Substitutions in a minibinder against an isochorismatase-like protein

The target is an isochorismatase-like domain-containing protein from Alcaligenaceae.

Target sequence: MRIQFDKAALLIVDVQDSLLPYIHQAEQMHAKVLWLCKLAEYLKLPTVISEHCVDKIGGTNQAVSAAAAGAQVFQKRSFSAVRDGLVERTLLKDKAHVIVCGMESHVCVLQTCLDLLAKGKTVYLVRDAVSSRKRSNIKLAMARLRQAGAIVVSTEMVAFELMASADHPSFSSVLKQLIK

Starting minibinder: GVVVSPETEAALREALRRFRAGVDRGASPLDEDLNDAFWFVIYMLEAGQVPDPLEAEFRALPRRNARQHQ

Co-folded model of the target and the binder:
């Protein structure tokens, strides 16, 4: 199924400053997460940020927080944010399409996505905006989630599906700023 | 502060030694030994299994990202 803007929200999982340098291809993943944040701002796409064990780990990366300043922040201790009430306690309650990015692919992203699928959500896993500390775990997480029914997408696929038409009022801005 | 078994304390001190050694030699944050040590301590922090003095030692160690300004 194609992403439908009126049913969709962005979920940014655990992109926390203290962990970010210790992730495979952290700069590349971080750039794509920021790309999605800027896209969401242009399109007025509702956004949720999850933060894991903030009292020990610290908060979301400052650039991500700034780029997604209007996002609802959800703090958790379980690997699956759903286990701690992500759906019931955030705007995701009312969204059928969840676009997922962040880290780690094989821990919090994996378990959150599996639980979102179990709750009947359509999960769009943004391959170029997720990572883990080891590349092998990224590959295994993608395979597991695809088998579970998650739809693997790229950041550009997200943008074009949300806009749906070249007549979209943000199309020119998205092309000039995000797609080169 | 939490009190842990001598075995857990020894494992934490070894991880801190490995992490510090990696940092001191300028290893990449993705160097296998440094990275494994970092994440072991992170997971132990999440579990509430790091005594305050060891947590303070960990937090005092510098954090370098891949971006260098040498």

All structures and binding effects described here come from computational prediction, not from measurement.

Trial 1. Changing the binder's leucine 30 to glutamine and proline 62 to arginine raises predicted affinity. Loop residue Leu30 lies against target Tyr22, Ile23 and His24, whereas Gln30 hydrogen-bonds to the backbone of Pro21 and Ile23. In helix 3, Arg62 grazes target Ser18, Tyr22 and Ile57, where proline has no stable contact. Binder Asn65 gains a hydrogen bond to target Tyr22, and binder Arg59 loses one to target Lys56. Either substitution could be responsible, and both enter the baseline.

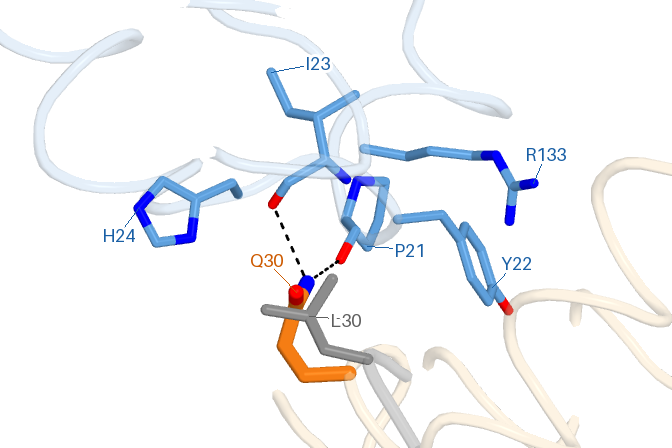
Leucine 30 to glutamine near target Pro21, Tyr22, Ile23 and His24, with the old side chain gray, the new one orange and target residues blue. Here and below, any dashes link polar atoms that lie close in one sampled model; the text follows the consensus of the predictions, so the two can differ.

Trial 2. With glutamine 30 to tyrosine and asparagine 35 to aspartate, predicted affinity falls sharply. No reliable binding mode emerges. In the baseline, Gln30 and helix 2's Asn35 both hydrogen-bond to the backbone of the target's Pro21–Ile23 loop. Tyrosine may be too bulky, and aspartate cannot donate a hydrogen bond as an amide does. The baseline stands.

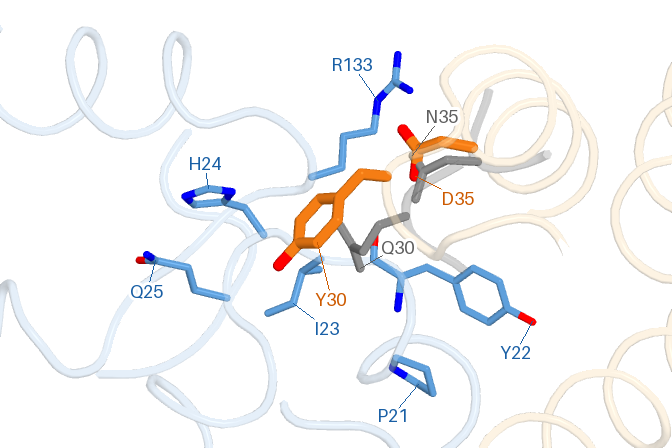
Glutamine 30 to tyrosine and asparagine 35 to aspartate, overlaid on the earlier pose beside target Pro21 to Gln25 and Arg133.

Trial 3. Glutamine 30 to methionine with aspartate 36 to tryptophan is predicted to be damaging. Met30 rests on target Tyr22 and Ile23 without glutamine's hydrogen bonds. Trp36, in helix 2, gives up the salt bridge to target Arg133 and finds no lasting partner. Either polar loss could explain the decline, and neither substitution is kept.

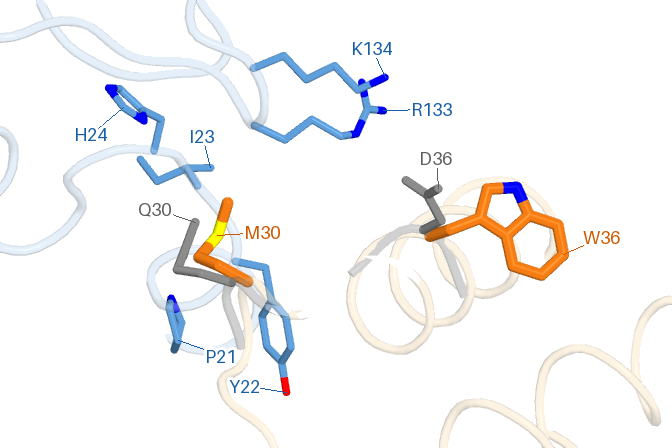
Glutamine 30 to methionine and aspartate 36 to tryptophan, with target Pro21 to His24, Arg133 and Lys134.

Trial 4. A binder carrying phenylalanine 19 to valine and tryptophan 39 to methionine is predicted to bind far more weakly. Its placement is uncertain. In the baseline, Phe19 in helix 1 touches target Tyr22. Trp39 in helix 2 contacts target Leu19, Tyr22, Ile23, Glu104 and Arg133, and hydrogen-bonds to the Tyr22 backbone. Losing that broad ring seems the likelier cause, though it is not tested alone. Both aromatics stay.

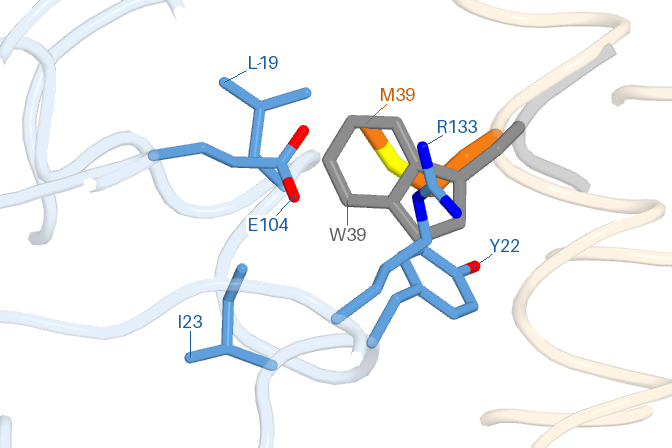
Tryptophan 39 to methionine among target Leu19, Tyr22, Ile23, Glu104 and Arg133.

Trial 5. Valine 2 to glutamate leaves predicted affinity about the same. Neither side chain at this N-terminal loop position makes steady contact with the target, so the added charge presumably has little to act on. The baseline retains valine.

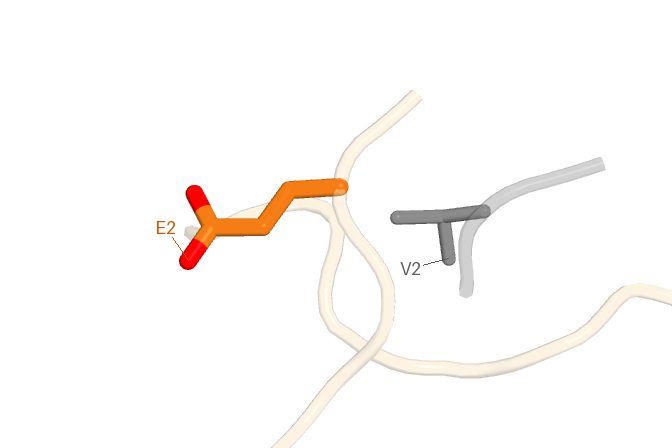
Valine 2 to glutamate, with the old binder overlaid on the new pose and no target residue close enough to draw.

Trial 6. Phenylalanine 38 to methionine is predicted to be severely damaging. The complex cannot be modelled with confidence. Phe38 projects from helix 2 onto target Leu19 and Tyr22. Methionine is also hydrophobic, which suggests that the flat, rigid ring matters beyond its greasiness. Phe38 stays.

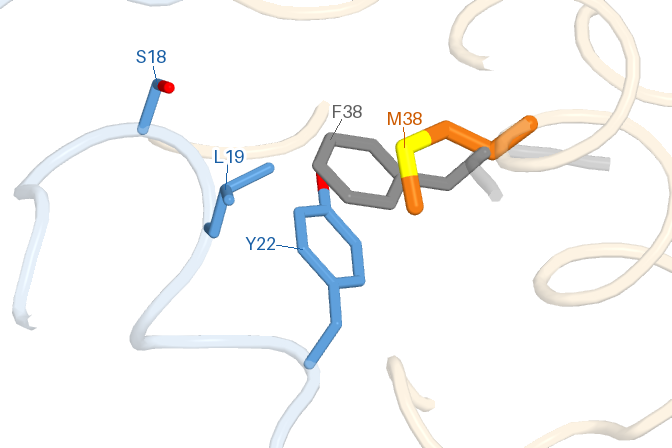
Phenylalanine 38 to methionine beside target Ser18, Leu19 and Tyr22.

Trial 7. Together, phenylalanine 38 to tyrosine and glutamate 55 to aspartate are predicted to be tolerated, with little net change. Tyr38 keeps a ring against target Tyr22 and trades the Leu19 contact for a hydrogen bond to the Ser18 backbone. In helix 3, the shorter Asp55 loses the salt bridge to target Lys56. Binder Phe19, Pro29 and Glu46 also slip from target Tyr22, Pro21 and Ile57, respectively. Gains and losses may cancel, and the baseline is unchanged.

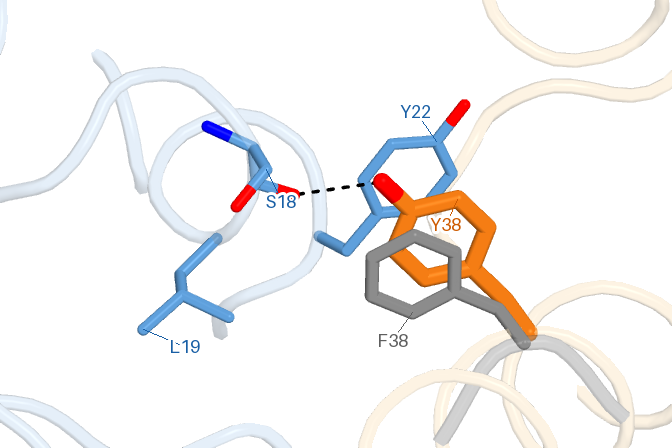
Phenylalanine 38 to tyrosine with target Ser18, Leu19 and Tyr22.

Trial 8. Predicted affinity falls steeply on changing proline 29 to leucine. Both side chains sit against target Pro21 and Tyr22, but the binder's neighbouring Gln30 loses its hydrogen bond to the Pro21 backbone. Proline restricts backbone rotation, so it may hold this binder loop in the shape Gln30 needs. Pro29 is retained.

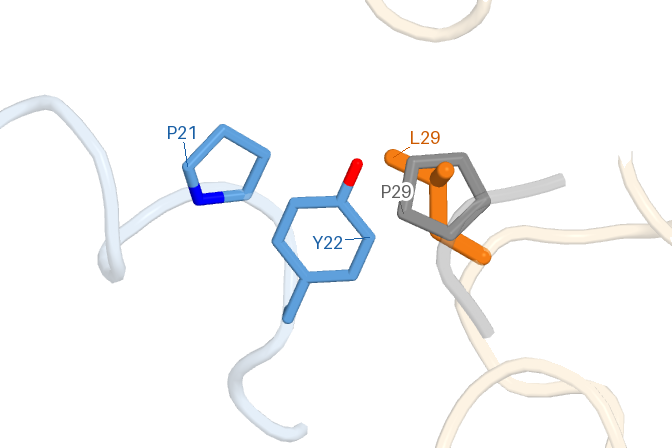
Proline 29 to leucine next to target Pro21 and Tyr22.

Trial 9. Phenylalanine 38 to leucine plus arginine 62 to alanine is predicted to bind much more weakly. No dependable pose is found. The pair removes the ring lying on target Leu19 and Tyr22, along with arginine's glancing contacts with Ser18, Tyr22 and Ile57. The result fits a need for an aromatic at position 38, although Ala62 may contribute. Both are discarded.

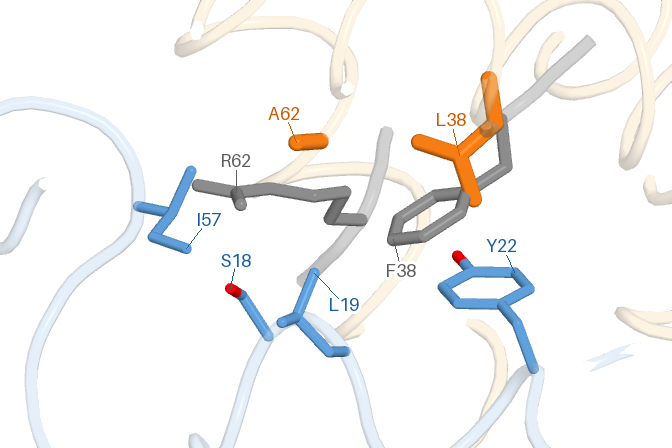
Phenylalanine 38 to leucine and arginine 62 to alanine, with target Ser18, Leu19, Tyr22 and Ile57.

Trial 10. Glutamate 46 to tyrosine is predicted to be advantageous. Both residues, in helix 2, lie against target His52, Cys53 and Ile57. Tyr46 lacks glutamate's hydrogen bond to His52, and the backbone hydrogen bond to target Arg77 also disappears. This partly nonpolar patch probably prefers a ring to a carboxylate, which is costly to strip of water. Tyr46 joins the baseline.

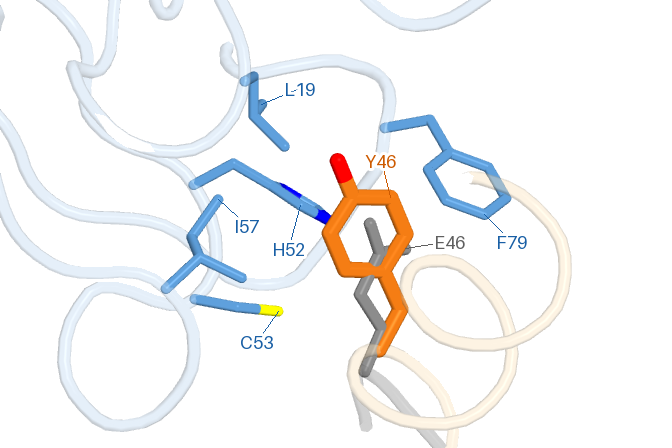
Glutamate 46 to tyrosine among target Leu19, His52, Cys53, Ile57 and Phe79.

Trial 11. With valine 2 to proline and arginine 59 to histidine, the binder is predicted to bind more tightly. Position 2 still has no stable target contact. His59 in helix 3 hydrogen-bonds to the backbone of target Lys56, a link Arg59 no longer makes in the baseline. The binder's Tyr46 backbone also regains its hydrogen bond to target Arg77. The contacts point toward histidine without isolating it, and both substitutions are carried forward.

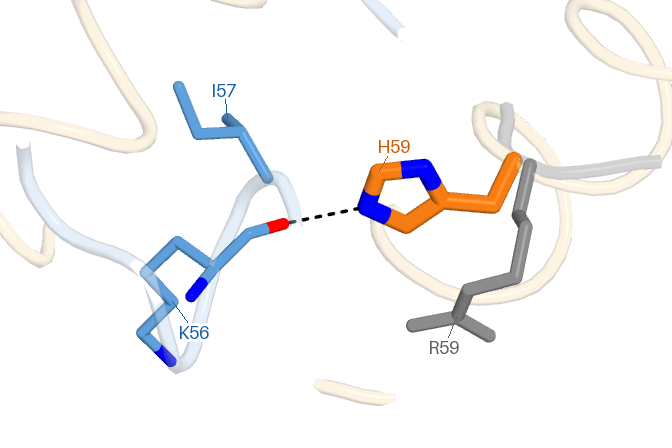
Arginine 59 to histidine beside target Lys56 and Ile57.

Trial 12. Leucine 45 to phenylalanine has little effect on predicted affinity. Leu45 in helix 2 leans on target Lys56. Phe45 reaches Ile57 as well, and binder Tyr46 picks up target Phe79. These extra contacts bring no evident benefit, so Leu45 stays.

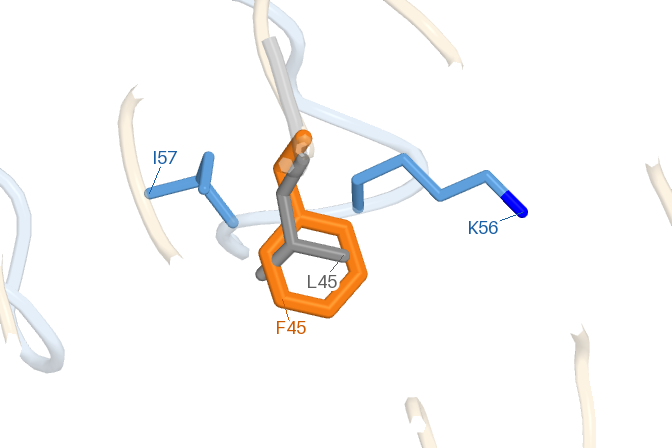
Leucine 45 to phenylalanine against target Lys56 and Ile57.

Trial 13. For leucine 34 to methionine with tyrosine 43 to isoleucine, predicted affinity falls. Both positions are in helix 2. Met34 loses leucine's contact with target Tyr22, and Ile43 has no hydroxyl to hydrogen-bond to target Glu104. Binder Asp36 also loses its salt bridge to target Arg133, and Tyr46 its backbone link to target Arg77. The losses cannot be apportioned, and the baseline holds.

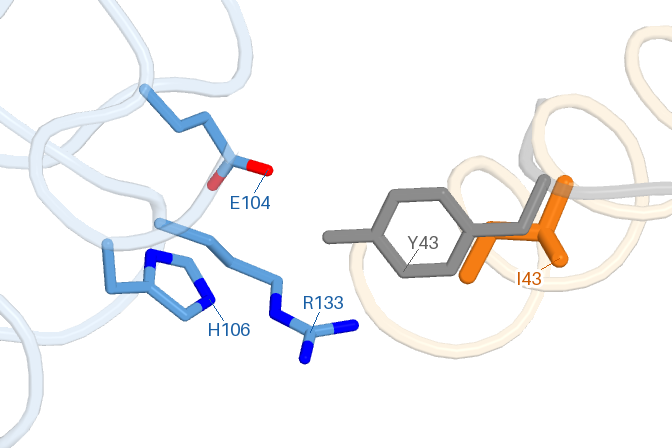
Tyrosine 43 to isoleucine near target Glu104, His106 and Arg133.

Trial 14. Combining leucine 34 to glutamine with phenylalanine 38 to tyrosine is predicted to be damaging. Polar Gln34 only brushes target Tyr22, where leucine sits firmly. Tyr38 again trades target Leu19 for a hydrogen bond to Ser18, and binder Phe19 again parts from target Tyr22. Because Tyr38 is tolerated in trial 7, Gln34 is the stronger suspect, though the backgrounds differ. Neither is adopted.

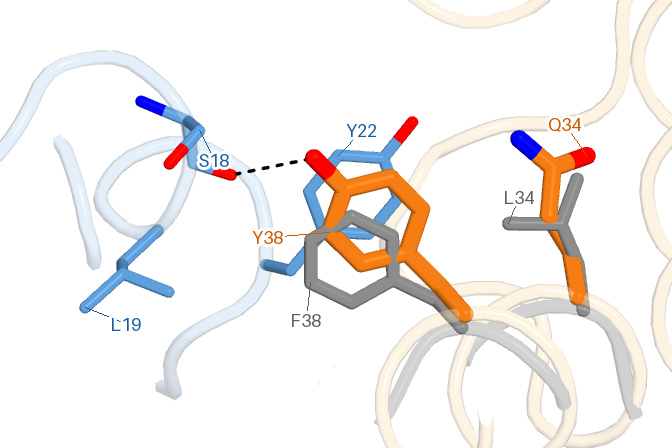
Phenylalanine 38 to tyrosine and leucine 34 to glutamine, with target Ser18, Leu19 and Tyr22.

Trial 15. Phenylalanine 19 to tyrosine is predicted to be tolerated, leaving affinity essentially level. The helix 1 ring still meets target Tyr22 and now hydrogen-bonds to it. That bond may merely replace one with water. The baseline keeps Phe19.

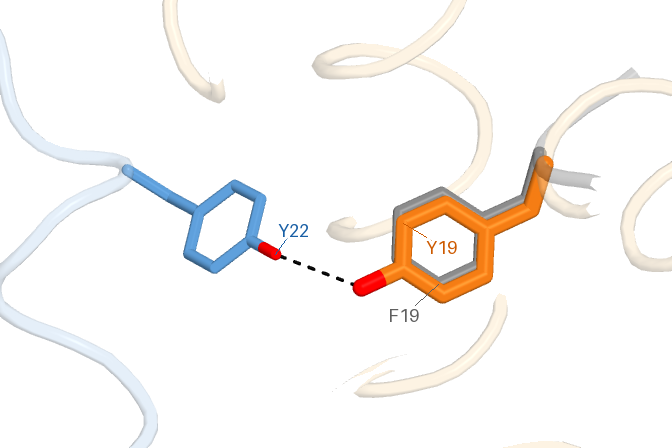
Phenylalanine 19 to tyrosine beside target Tyr22.

Trial 16. Proline 29 to alanine with isoleucine 42 to lysine brings a large fall in predicted affinity. Ala29 still touches target Pro21 and Tyr22, and Lys42 in helix 2 still touches target Leu19, so the contacts do not explain it. A looser loop or a charge beside nonpolar Leu19 could be the cause. Both are rejected.

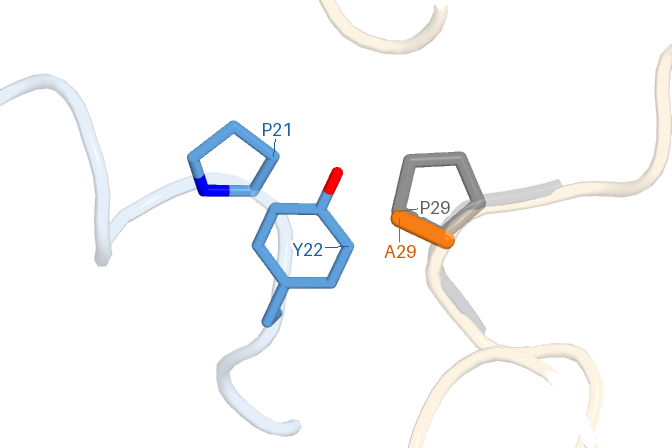
Proline 29 to alanine next to target Pro21 and Tyr22.

The best design comes from trial 11 and differs from the start at Pro2, Gln30, Tyr46, His59 and Arg62. It has a confidently modelled interface and is predicted to bind far more tightly than the starting binder.

Final sequence: GPVVSPETEAALREALRRFRAGVDRGASPQDEDLNDAFWFVIYMLYAGQVPDPLEAEFHALRRRNARQHQ

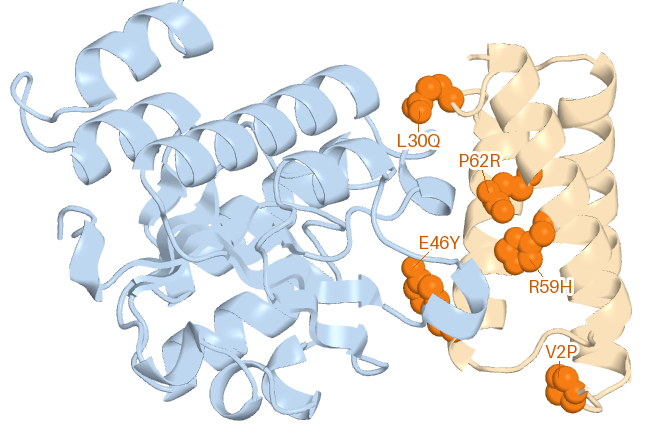
The final complex, with the target pale blue, the binder pale orange and side chains that differ from the start as orange spheres.

The predictions favor a binder that surrounds target Tyr22 and covers Leu19, using an aromatic ring at position 38, Trp39, nonpolar Leu34 and Ile42, and phenylalanine or tyrosine at 19. They favor a rigid Pro29, with the amides of Gln30 and Asn35 bonding to the target's loop backbone. Around this core, the preferred design pairs binder Asp36 with target Arg133 and Lys134, Tyr43 with Glu104, and His59 with the Lys56 backbone, and lays Tyr46 across His52, Cys53 and Ile57. The support is most direct for positions 29, 38 and 46, which are changed singly.

The predictions disfavor replacing Pro29, removing the ring at 38 and leaving a carboxylate at 46. Less certainly, they disfavor shrinking Trp39, putting polar side chains at 34 or 42, and giving up the polar links at 30, 35, 36 and 43. Extra contacts at 19 or 45 bring no clear predicted gain.